The target is the Rx N-terminal domain-containing protein from Mesangiospermae.

Target sequence: MDEVTQAVENLKKEWSQAVEQLEVCIAAIESCGKMGKGTEEAMSLPRLNGSAQDALQLLNALQCRLDLLAEQLPTFEEVQSGQATLGSWKEQYQRLRVNLRSANLQAKANIGKAAQEEV

Starting minibinder sequence: MEIEELAKELAEAQKEFKKLLPKIKKMSKKFSKASENGGKSAEAILKVVELINELFDARDKIFDLEDELEKLAKASKR

Folding the sequences together gives this model.
Amino acid sequence: MDEVTQAVENLKKEWSQAVEQLEVCIAAIESCGKMGKGTEEAMSLPRLNGSAQDALQLLNALQCRLDLLAEQLPTFEEVQSGQATLGSWKEQYQRLRVNLRSANLQAKANIGKAAQEEV
Amino acid sequence: MEIEELAKELAEAQKEFKKLLPKIKKMSKKFSKASENGGKSAEAILKVVELINELFDARDKIFDLEDELEKLAKASKR
Repeated sequence: MDEVTQAVENLKKEWSQAVEQLEVCIAAIESCGKMGKGTEEAMSLPRLNGSAQDALQLLNALQCRLDLLAEQLPTFEEVQSGQATLGSWKEQYQRLRVNLRSANLQAKANIGKAAQEEV
Repeated sequence: MEIEELAKELAEAQKEFKKLLPKIKKMSKKFSKASENGGKSAEAILKVVELINELFDARDKIFDLEDELEKLAKASKR
């Protein structure tokens, strides 16, 4: 297998793993505050956001690496496919970023409500 | 806004993000150790919420600036 083709396949695997990590973090963040334990949930948010931001940074780096590698693929069809994948990744990245912000806004609202109730 | 000014603003936003993220991770550890102190925990919660908001503001600014710079770069190469 061509070295550039193998590198692109490795990038796709790294992308999928980072997306999964980020989606798990988003879901966990969104769930913060729903159990009515404001202080305990606040303890989870910094860790989850740190992990989520690390995943976002990795996704951004993978986009840059694919951008450089896609033009080096051995056939025109593979170059076009790599560029289409990059476009798809940019759209997915934007959705994930928006979803992460939305999840944190939900968590903040839930924690604020839970803190009132615990008093 | 000119490309040079956007790049300067992006560098400033990235610097703010790089400062905020370690602070938030440190608060997580501090929080874990102080979980039994009610007064300390309440103050820590408020600071964590504030820092997370600042982190999102920085991330959103980075995204907007990167998007704007990408659009300008494409326009100049056409």

Binding was never measured; every structure and outcome here comes from a computer prediction.

Q: How does the binder fare with p.Ile24Arg + p.Ile45Thr?

A: It scores level with the incumbent, the best design so far, which stays. On the binder's first helix, Arg24 rests against target Pro46 as isoleucine did. On the second, the smaller Thr45 keeps target Thr39 but loses Ala42. Binder Lys25 gives up its salt bridge to target Asp54, while binder Asp64 forms one with target Arg97.

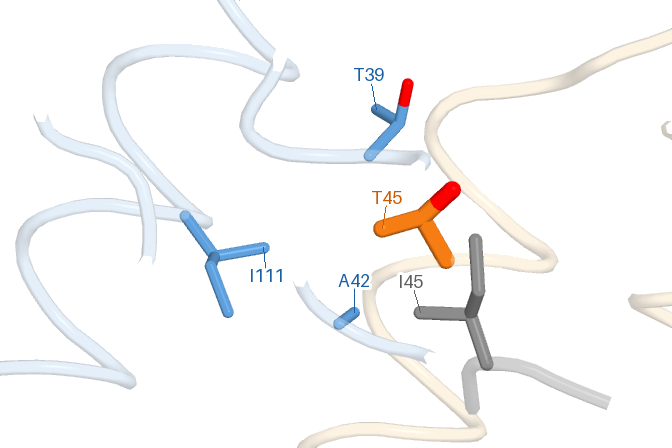
Position 45 is shown with the old isoleucine in gray, the new threonine in orange and target Thr39, Ala42 and Ile111 in blue. In every panel, a dashed line is a polar contact in that particular model; the description keeps to bonds found in a majority of the models.

Q: What comes of p.Ser28Asp + p.Phe56Tyr?

A: The variant roughly ties and is set aside. Asp28, on the first helix, keeps serine's contact with target Pro46 and adds Arg47. On the second helix, Tyr56 lies against target Leu100, Arg101 and Asn104 like phenylalanine, and also hydrogen-bonds to Asn49 and Gln53. Burying a hydroxyl costs it its water, which may offset the new bonds.

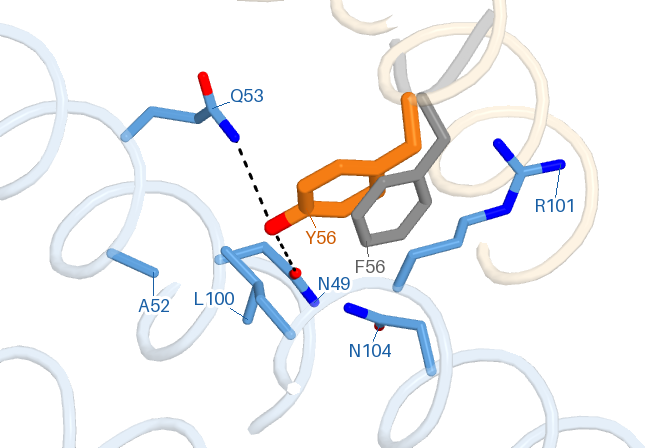
The p.Phe56Tyr swap appears with target Asn49, Gln53, Leu100 and Arg101.

Q: Where does p.Leu55Trp + p.Glu70Lys land?

A: It scores below the incumbent, with no reliable docking to inspect. Both swaps are on the second helix, where Leu55 lay against target Gln53 and Glu70 paired with target Lys90. Tryptophan may be too bulky, or the new lysine may repel Lys90; this round cannot separate them.

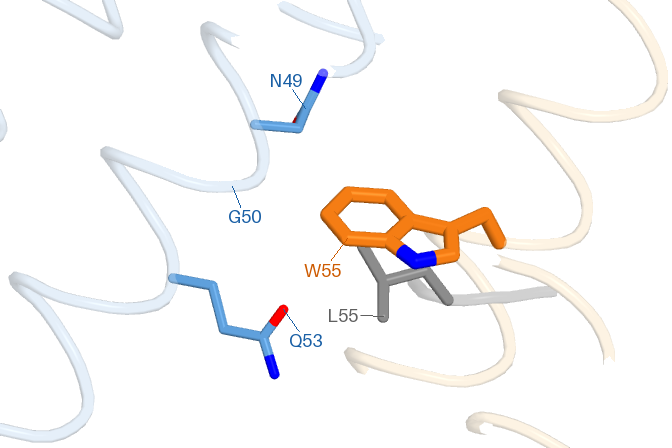
The p.Leu55Trp swap is drawn beside target Asn49, Gly50 and Gln53.

Q: What is the effect of p.Ile24Val + p.Phe63Met?

A: The score barely moves. The shorter Val24 no longer reaches target Pro46. Met63, on the second helix, leaves the ring's place against target Gln94 and Arg97 for Asn60. Binder Leu46 gains contact with target Lys108, perhaps compensating.

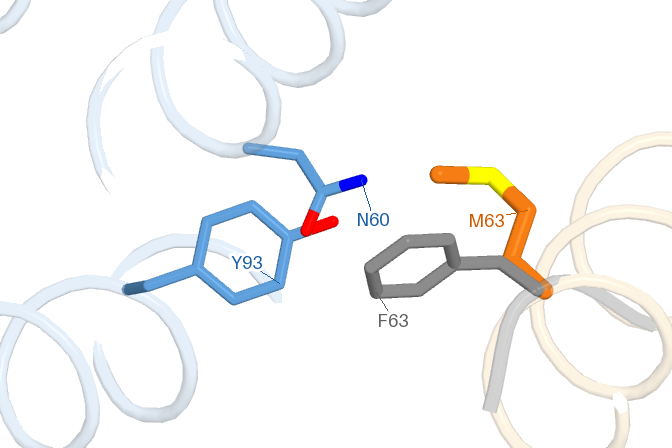
With the old binder laid onto the new pose, p.Phe63Met is shown near target Asn60 and Tyr93.

Q: How does p.Phe17Ser + p.Phe56Gln compare?

A: It comes out even. Ser17, on the first helix, loses the ring's contact with target Gln53, while Gln56 keeps target Leu100 and Arg101 but not Asn104. Neither aromatic ring seems essential to the starting design.

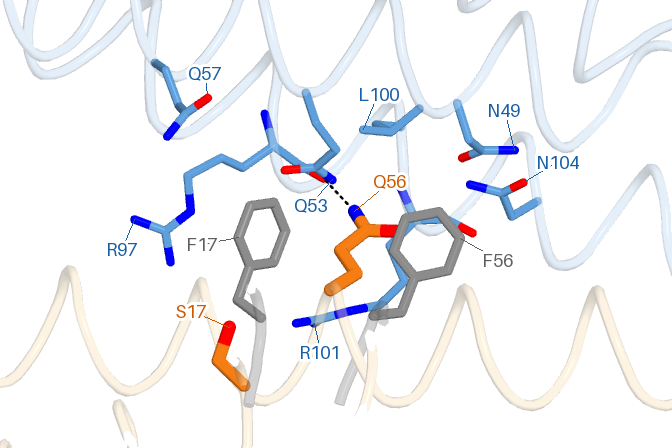
The swaps p.Phe17Ser + p.Phe56Gln appear with target Gln53, Leu100, Arg101 and Asn104.

Q: What happens with p.Ser28Asp + p.Phe31Ile?

A: Again the result is level. Asp28 only grazes target Met43 and Pro46. One helical turn along, Ile31 takes over phenylalanine's contact with Met43, suggesting that an aliphatic side chain can also cover this methionine.

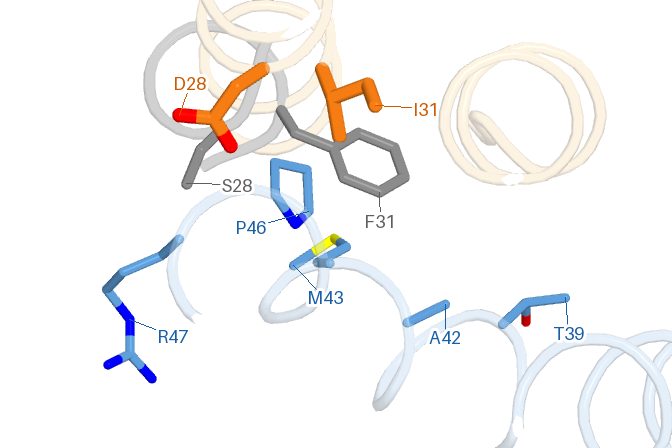
The swaps p.Ser28Asp + p.Phe31Ile are drawn with target Met43, Pro46 and Arg47.

Q: How does p.Ser28Asp + p.Glu70Leu do?

A: It scores neither above nor below the incumbent. Asp28 sits against target Pro46, as serine did. Uncharged Leu70 cannot keep the salt bridge to target Lys90 and just brushes Asp67, so that bridge appears dispensable.

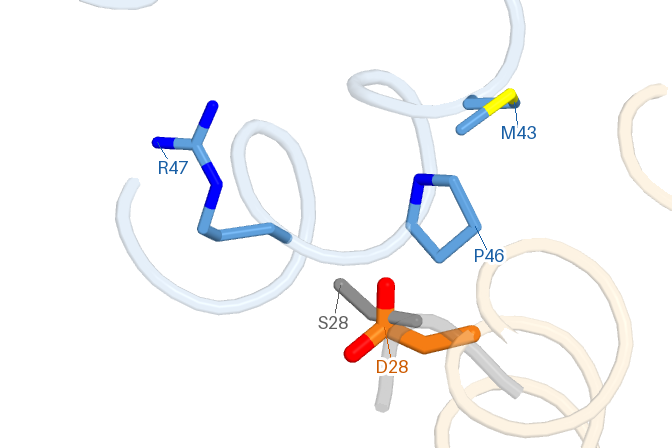
The p.Ser28Asp swap is shown beside target Met43, Pro46 and Arg47.

Q: What does p.Phe56Tyr + p.Phe63Val bring?

A: No real change in score follows. Tyr56 again adds hydrogen bonds to target Asn49 and Gln53, while the smaller Val63 holds target Arg97 but loses Gln94. Tyrosine's extra bonds have brought no net gain with either partner swap.

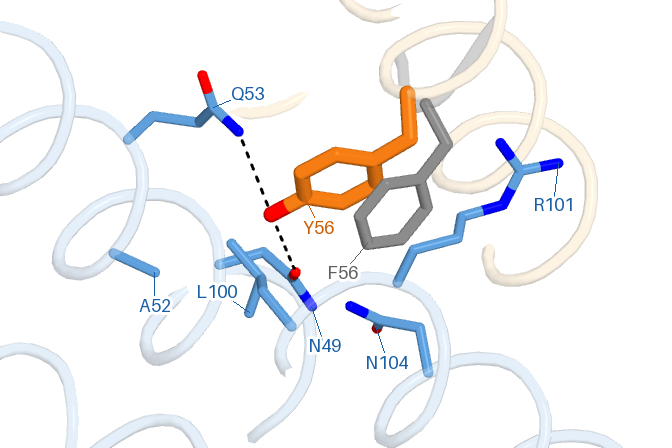
The p.Phe56Tyr swap appears among target Asn49, Gln53, Arg101 and Asn104.

Q: How does the design respond to p.Lys25Arg + p.Ser41Ala?

A: It stays on a par with the incumbent. Arg25, on the first helix, loses lysine's contacts with target Gly50 and Asp54, and position 41, on the second, has no lasting contact before or after. The binder shifts, and its Lys18 pairs with Asp54 instead, which may make up the loss.

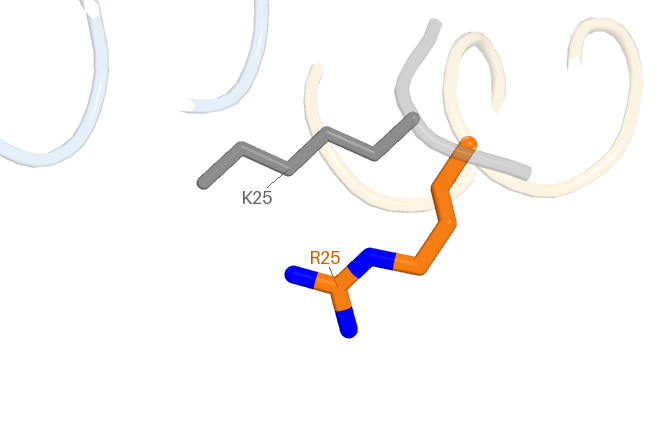
The p.Lys25Arg swap is shown with the old binder laid onto the new pose and no target residue close enough to draw.

Q: What follows from p.Phe56Lys + p.Phe63Tyr?

A: This pair scores below the incumbent, and its placement is uncertain. Phe56 lay against target Arg101 and Phe63 against target Arg97. A lysine beside these arginines could be repelled, although Tyr63's added hydroxyl may also be responsible.

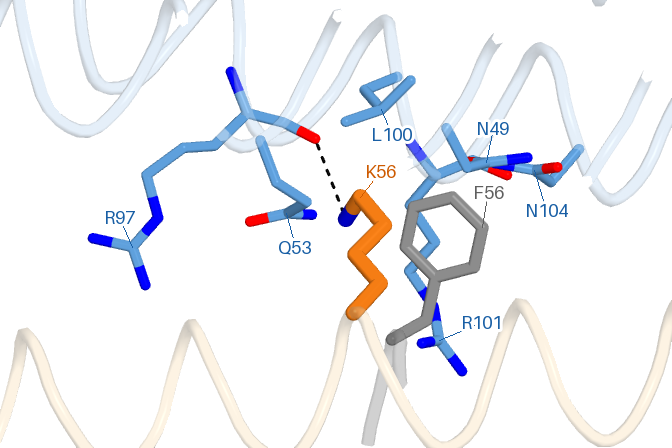
The p.Phe56Lys swap is drawn with target Arg97, Leu100 and Arg101.

Q: Where does p.Ile45Leu + p.Glu70Gln leave the design?

A: It scores about the same, so the starting design remains the incumbent. The binder shifts, and Leu45 trades target Thr39 and Ala42 for another nonpolar surface, Ile111 and Ala115. Neutral Gln70 merely skims target Lys90 and Gln94, again suggesting that the salt bridge is optional.

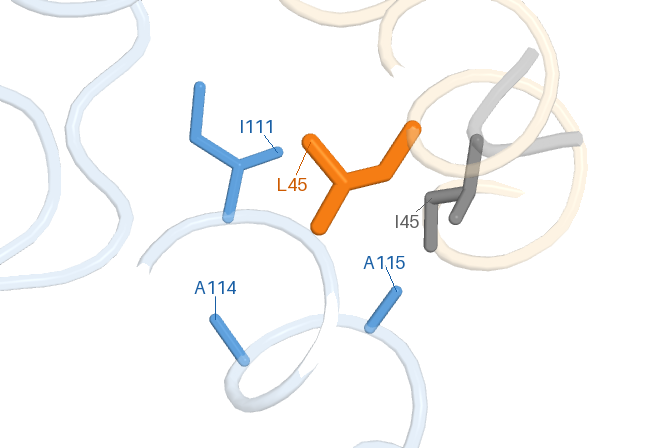
With the old binder laid onto the new pose, p.Ile45Leu appears beside target Ile111, Ala114 and Ala115.

Q: How does p.Lys33Gly + p.Ile52Val fare?

A: It scores above the incumbent, and both swaps are carried forward. Position 33, in the connecting loop, makes no lasting target contact as either residue. On the second helix, Val52 meets target Asn49 where isoleucine met Leu45. The binder resettles, losing its Glu70 bridge to target Lys90. A smaller side chain or a more flexible loop might allow a better seating, but neither swap is tested alone.

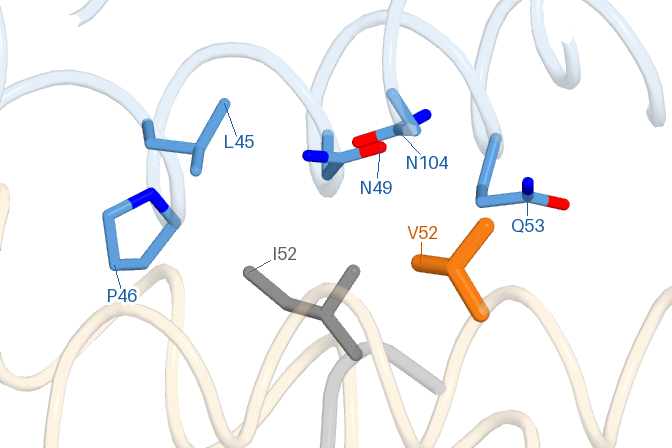
The p.Ile52Val swap is shown with target Leu45, Pro46, Asn49 and Asn104.

Q: What comes of p.Ser28Asn + p.Asp60Pro?

A: The variant falls far below the new incumbent and has no dependable docking. Binder Ser28 had been hydrogen-bonding to the backbone of target Pro46, and binder Asp60 formed salt bridges with target Arg97 and Arg101. Proline removes that charge and tends to break a helix, making it the likelier culprit, though Asn28 is not cleared.

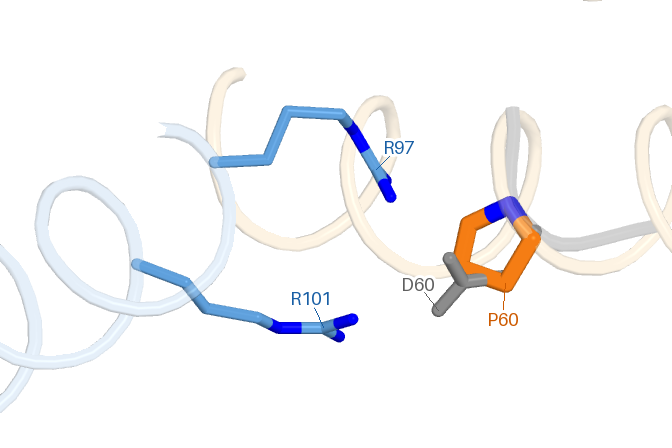
With the variant laid onto the earlier design's pose, p.Asp60Pro is drawn near target Arg97 and Arg101.

Q: What is the effect of p.Ile45Val + p.Phe56Pro?

A: It scores below the incumbent. The binder shifts, with Val45 leaving target Met43 and Leu45 for Thr39. Pro56 keeps target Arg101 and gains Asn104, but loses Arg97 and Leu100. Lost nonpolar contact and strain from a mid-helix proline are both plausible causes.

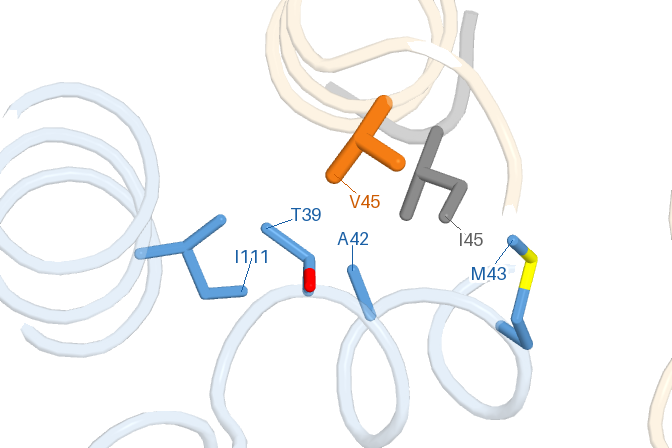
With the old binder laid onto the new pose, p.Ile45Val appears near target Thr39, Ala42 and Met43.

Q: How does p.Ile24Leu + p.Phe56Leu compare?

A: This pair scores far above the incumbent and replaces it, so both swaps are kept. Binder Leu24 settles against target Asn49 and Gln53, where isoleucine only grazed Gln53. Binder Leu56 touches target Arg97, Leu100 and Arg101, just as phenylalanine did. Binder Val48 now reaches target Asn49, Val52 reaches Asn104, and Arg59 hydrogen-bonds to the backbone of Gln53. The smaller side chain at 56 may let the helices sit closer, though Leu24 could share the credit.

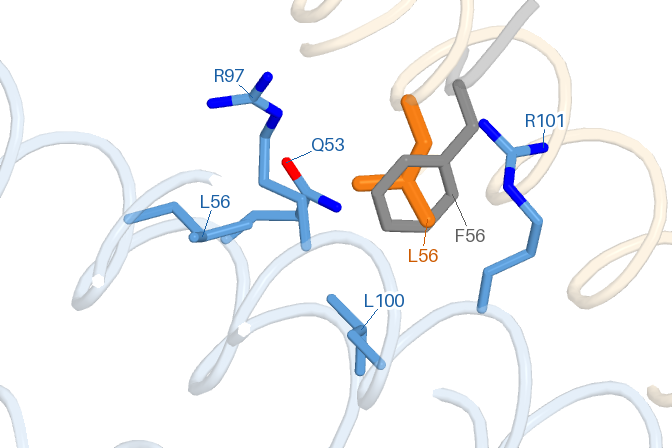
The binder's p.Phe56Leu swap is shown with target Gln53, Arg97, Leu100 and Arg101.

Q: What happens with p.Asn37Gly + p.Leu56Phe?

A: The score drops far below the incumbent's. Loop position 37 has no lasting target contact either way. Phe56 meets the same target residues as leucine, but binder Arg59 loses its hydrogen bonds to target Gln53, and binder Val48 leaves target Asn49. The ring may hold its neighbors away, although the glycine could also matter.

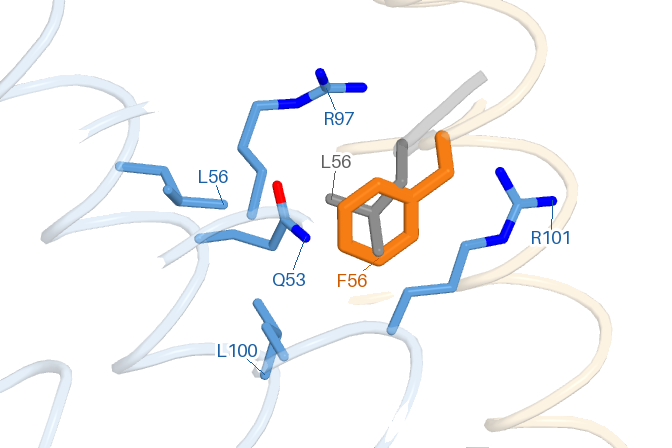
The binder's p.Leu56Phe swap appears among target Gln53, Arg97, Leu100 and Arg101.

Q: Where does p.Glu36Ala + p.Leu56Phe land?

A: It too scores far below the incumbent. In the loop, Ala36 brushes target Met43, where glutamate had no lasting contact. Phe56 keeps leucine's partners, yet binder Arg59 loses its hydrogen bonds to target Gln57 and the Gln53 backbone. A similar fall with a different loop swap points to phenylalanine as the shared cause.

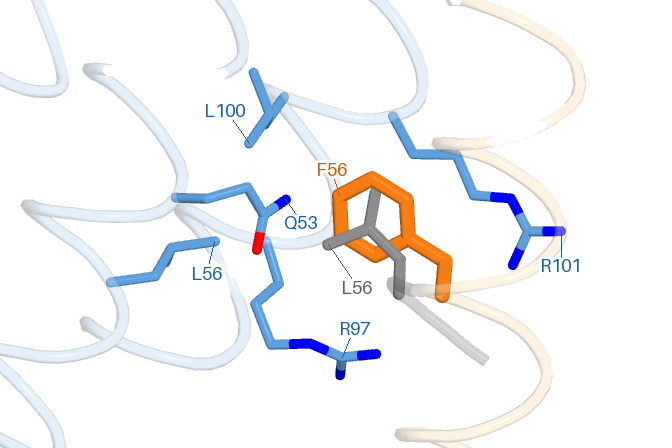
The binder's p.Leu56Phe swap is drawn beside target Gln53, Leu56, Arg97 and Leu100.

Q: How does p.Lys25Arg + p.Leu56Gln do?

A: The incumbent stays, as this variant scores far below it. Arg25 preserves lysine's salt bridge to target Asp54. Gln56 hydrogen-bonds to the backbone of target Arg97 and touches Arg101, but loses Leu100, while binder Leu24 comes away from target Gln53. Glutamine was tolerated in the starting design, so the drop probably reflects losing leucine's particular nonpolar fit, though Arg25 may contribute.

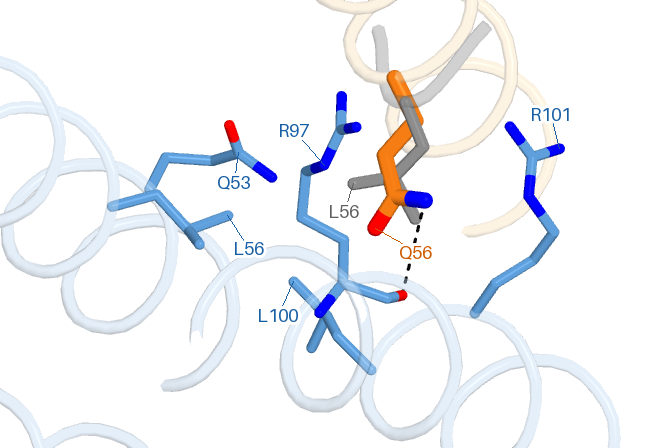
The binder's p.Leu56Gln swap is shown with target Arg97, Leu100 and Arg101.

The best design overall carries p.Ile24Leu + p.Lys33Gly + p.Ile52Val + p.Phe56Leu. It scores far above the start, and its interface is predicted with confidence.

Final sequence: MEIEELAKELAEAQKEFKKLLPKLKKMSKKFSGASENGGKSAEAILKVVELVNELLDARDKIFDLEDELEKLAKASKR

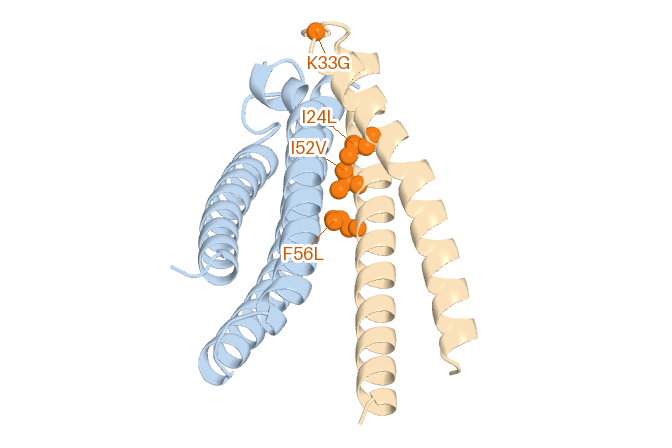
The whole final complex shows the target in pale blue, the binder in pale orange and the changed side chains as orange spheres.

The predictions favor a binder with medium-sized aliphatic side chains at the center of its interface. The best-supported choice is leucine at binder position 56, against target Arg97, Leu100 and Arg101. Binder Leu24, Val48, Val52 and Leu55 cover the surface around target Asn49 and Gln53, though their separate contributions are untested. Farther out, binder Phe31 and Ile45 meet target Met43, and Phe63 rests on target Tyr93, Gln94 and Arg97; these positions accepted substitutes in the starting design.

The favored design also has acidic Asp57 and Asp60 facing target Arg101, with Asp60 reaching Arg97 too. Its Arg59 hydrogen-bonds to target Gln53 and Gln57, its small Ser28 bonds to the backbone of target Pro46, and its Lys25 pairs with target Asp54. A salt bridge from position 70 appears unnecessary.

On evidence from paired swaps, the predictions argue against replacing binder Leu56 with phenylalanine or glutamine, and against proline at 56 or 60. Less firmly, they disfavor tryptophan at 55 and lysine at 56 or 70, next to the target's own positive charges.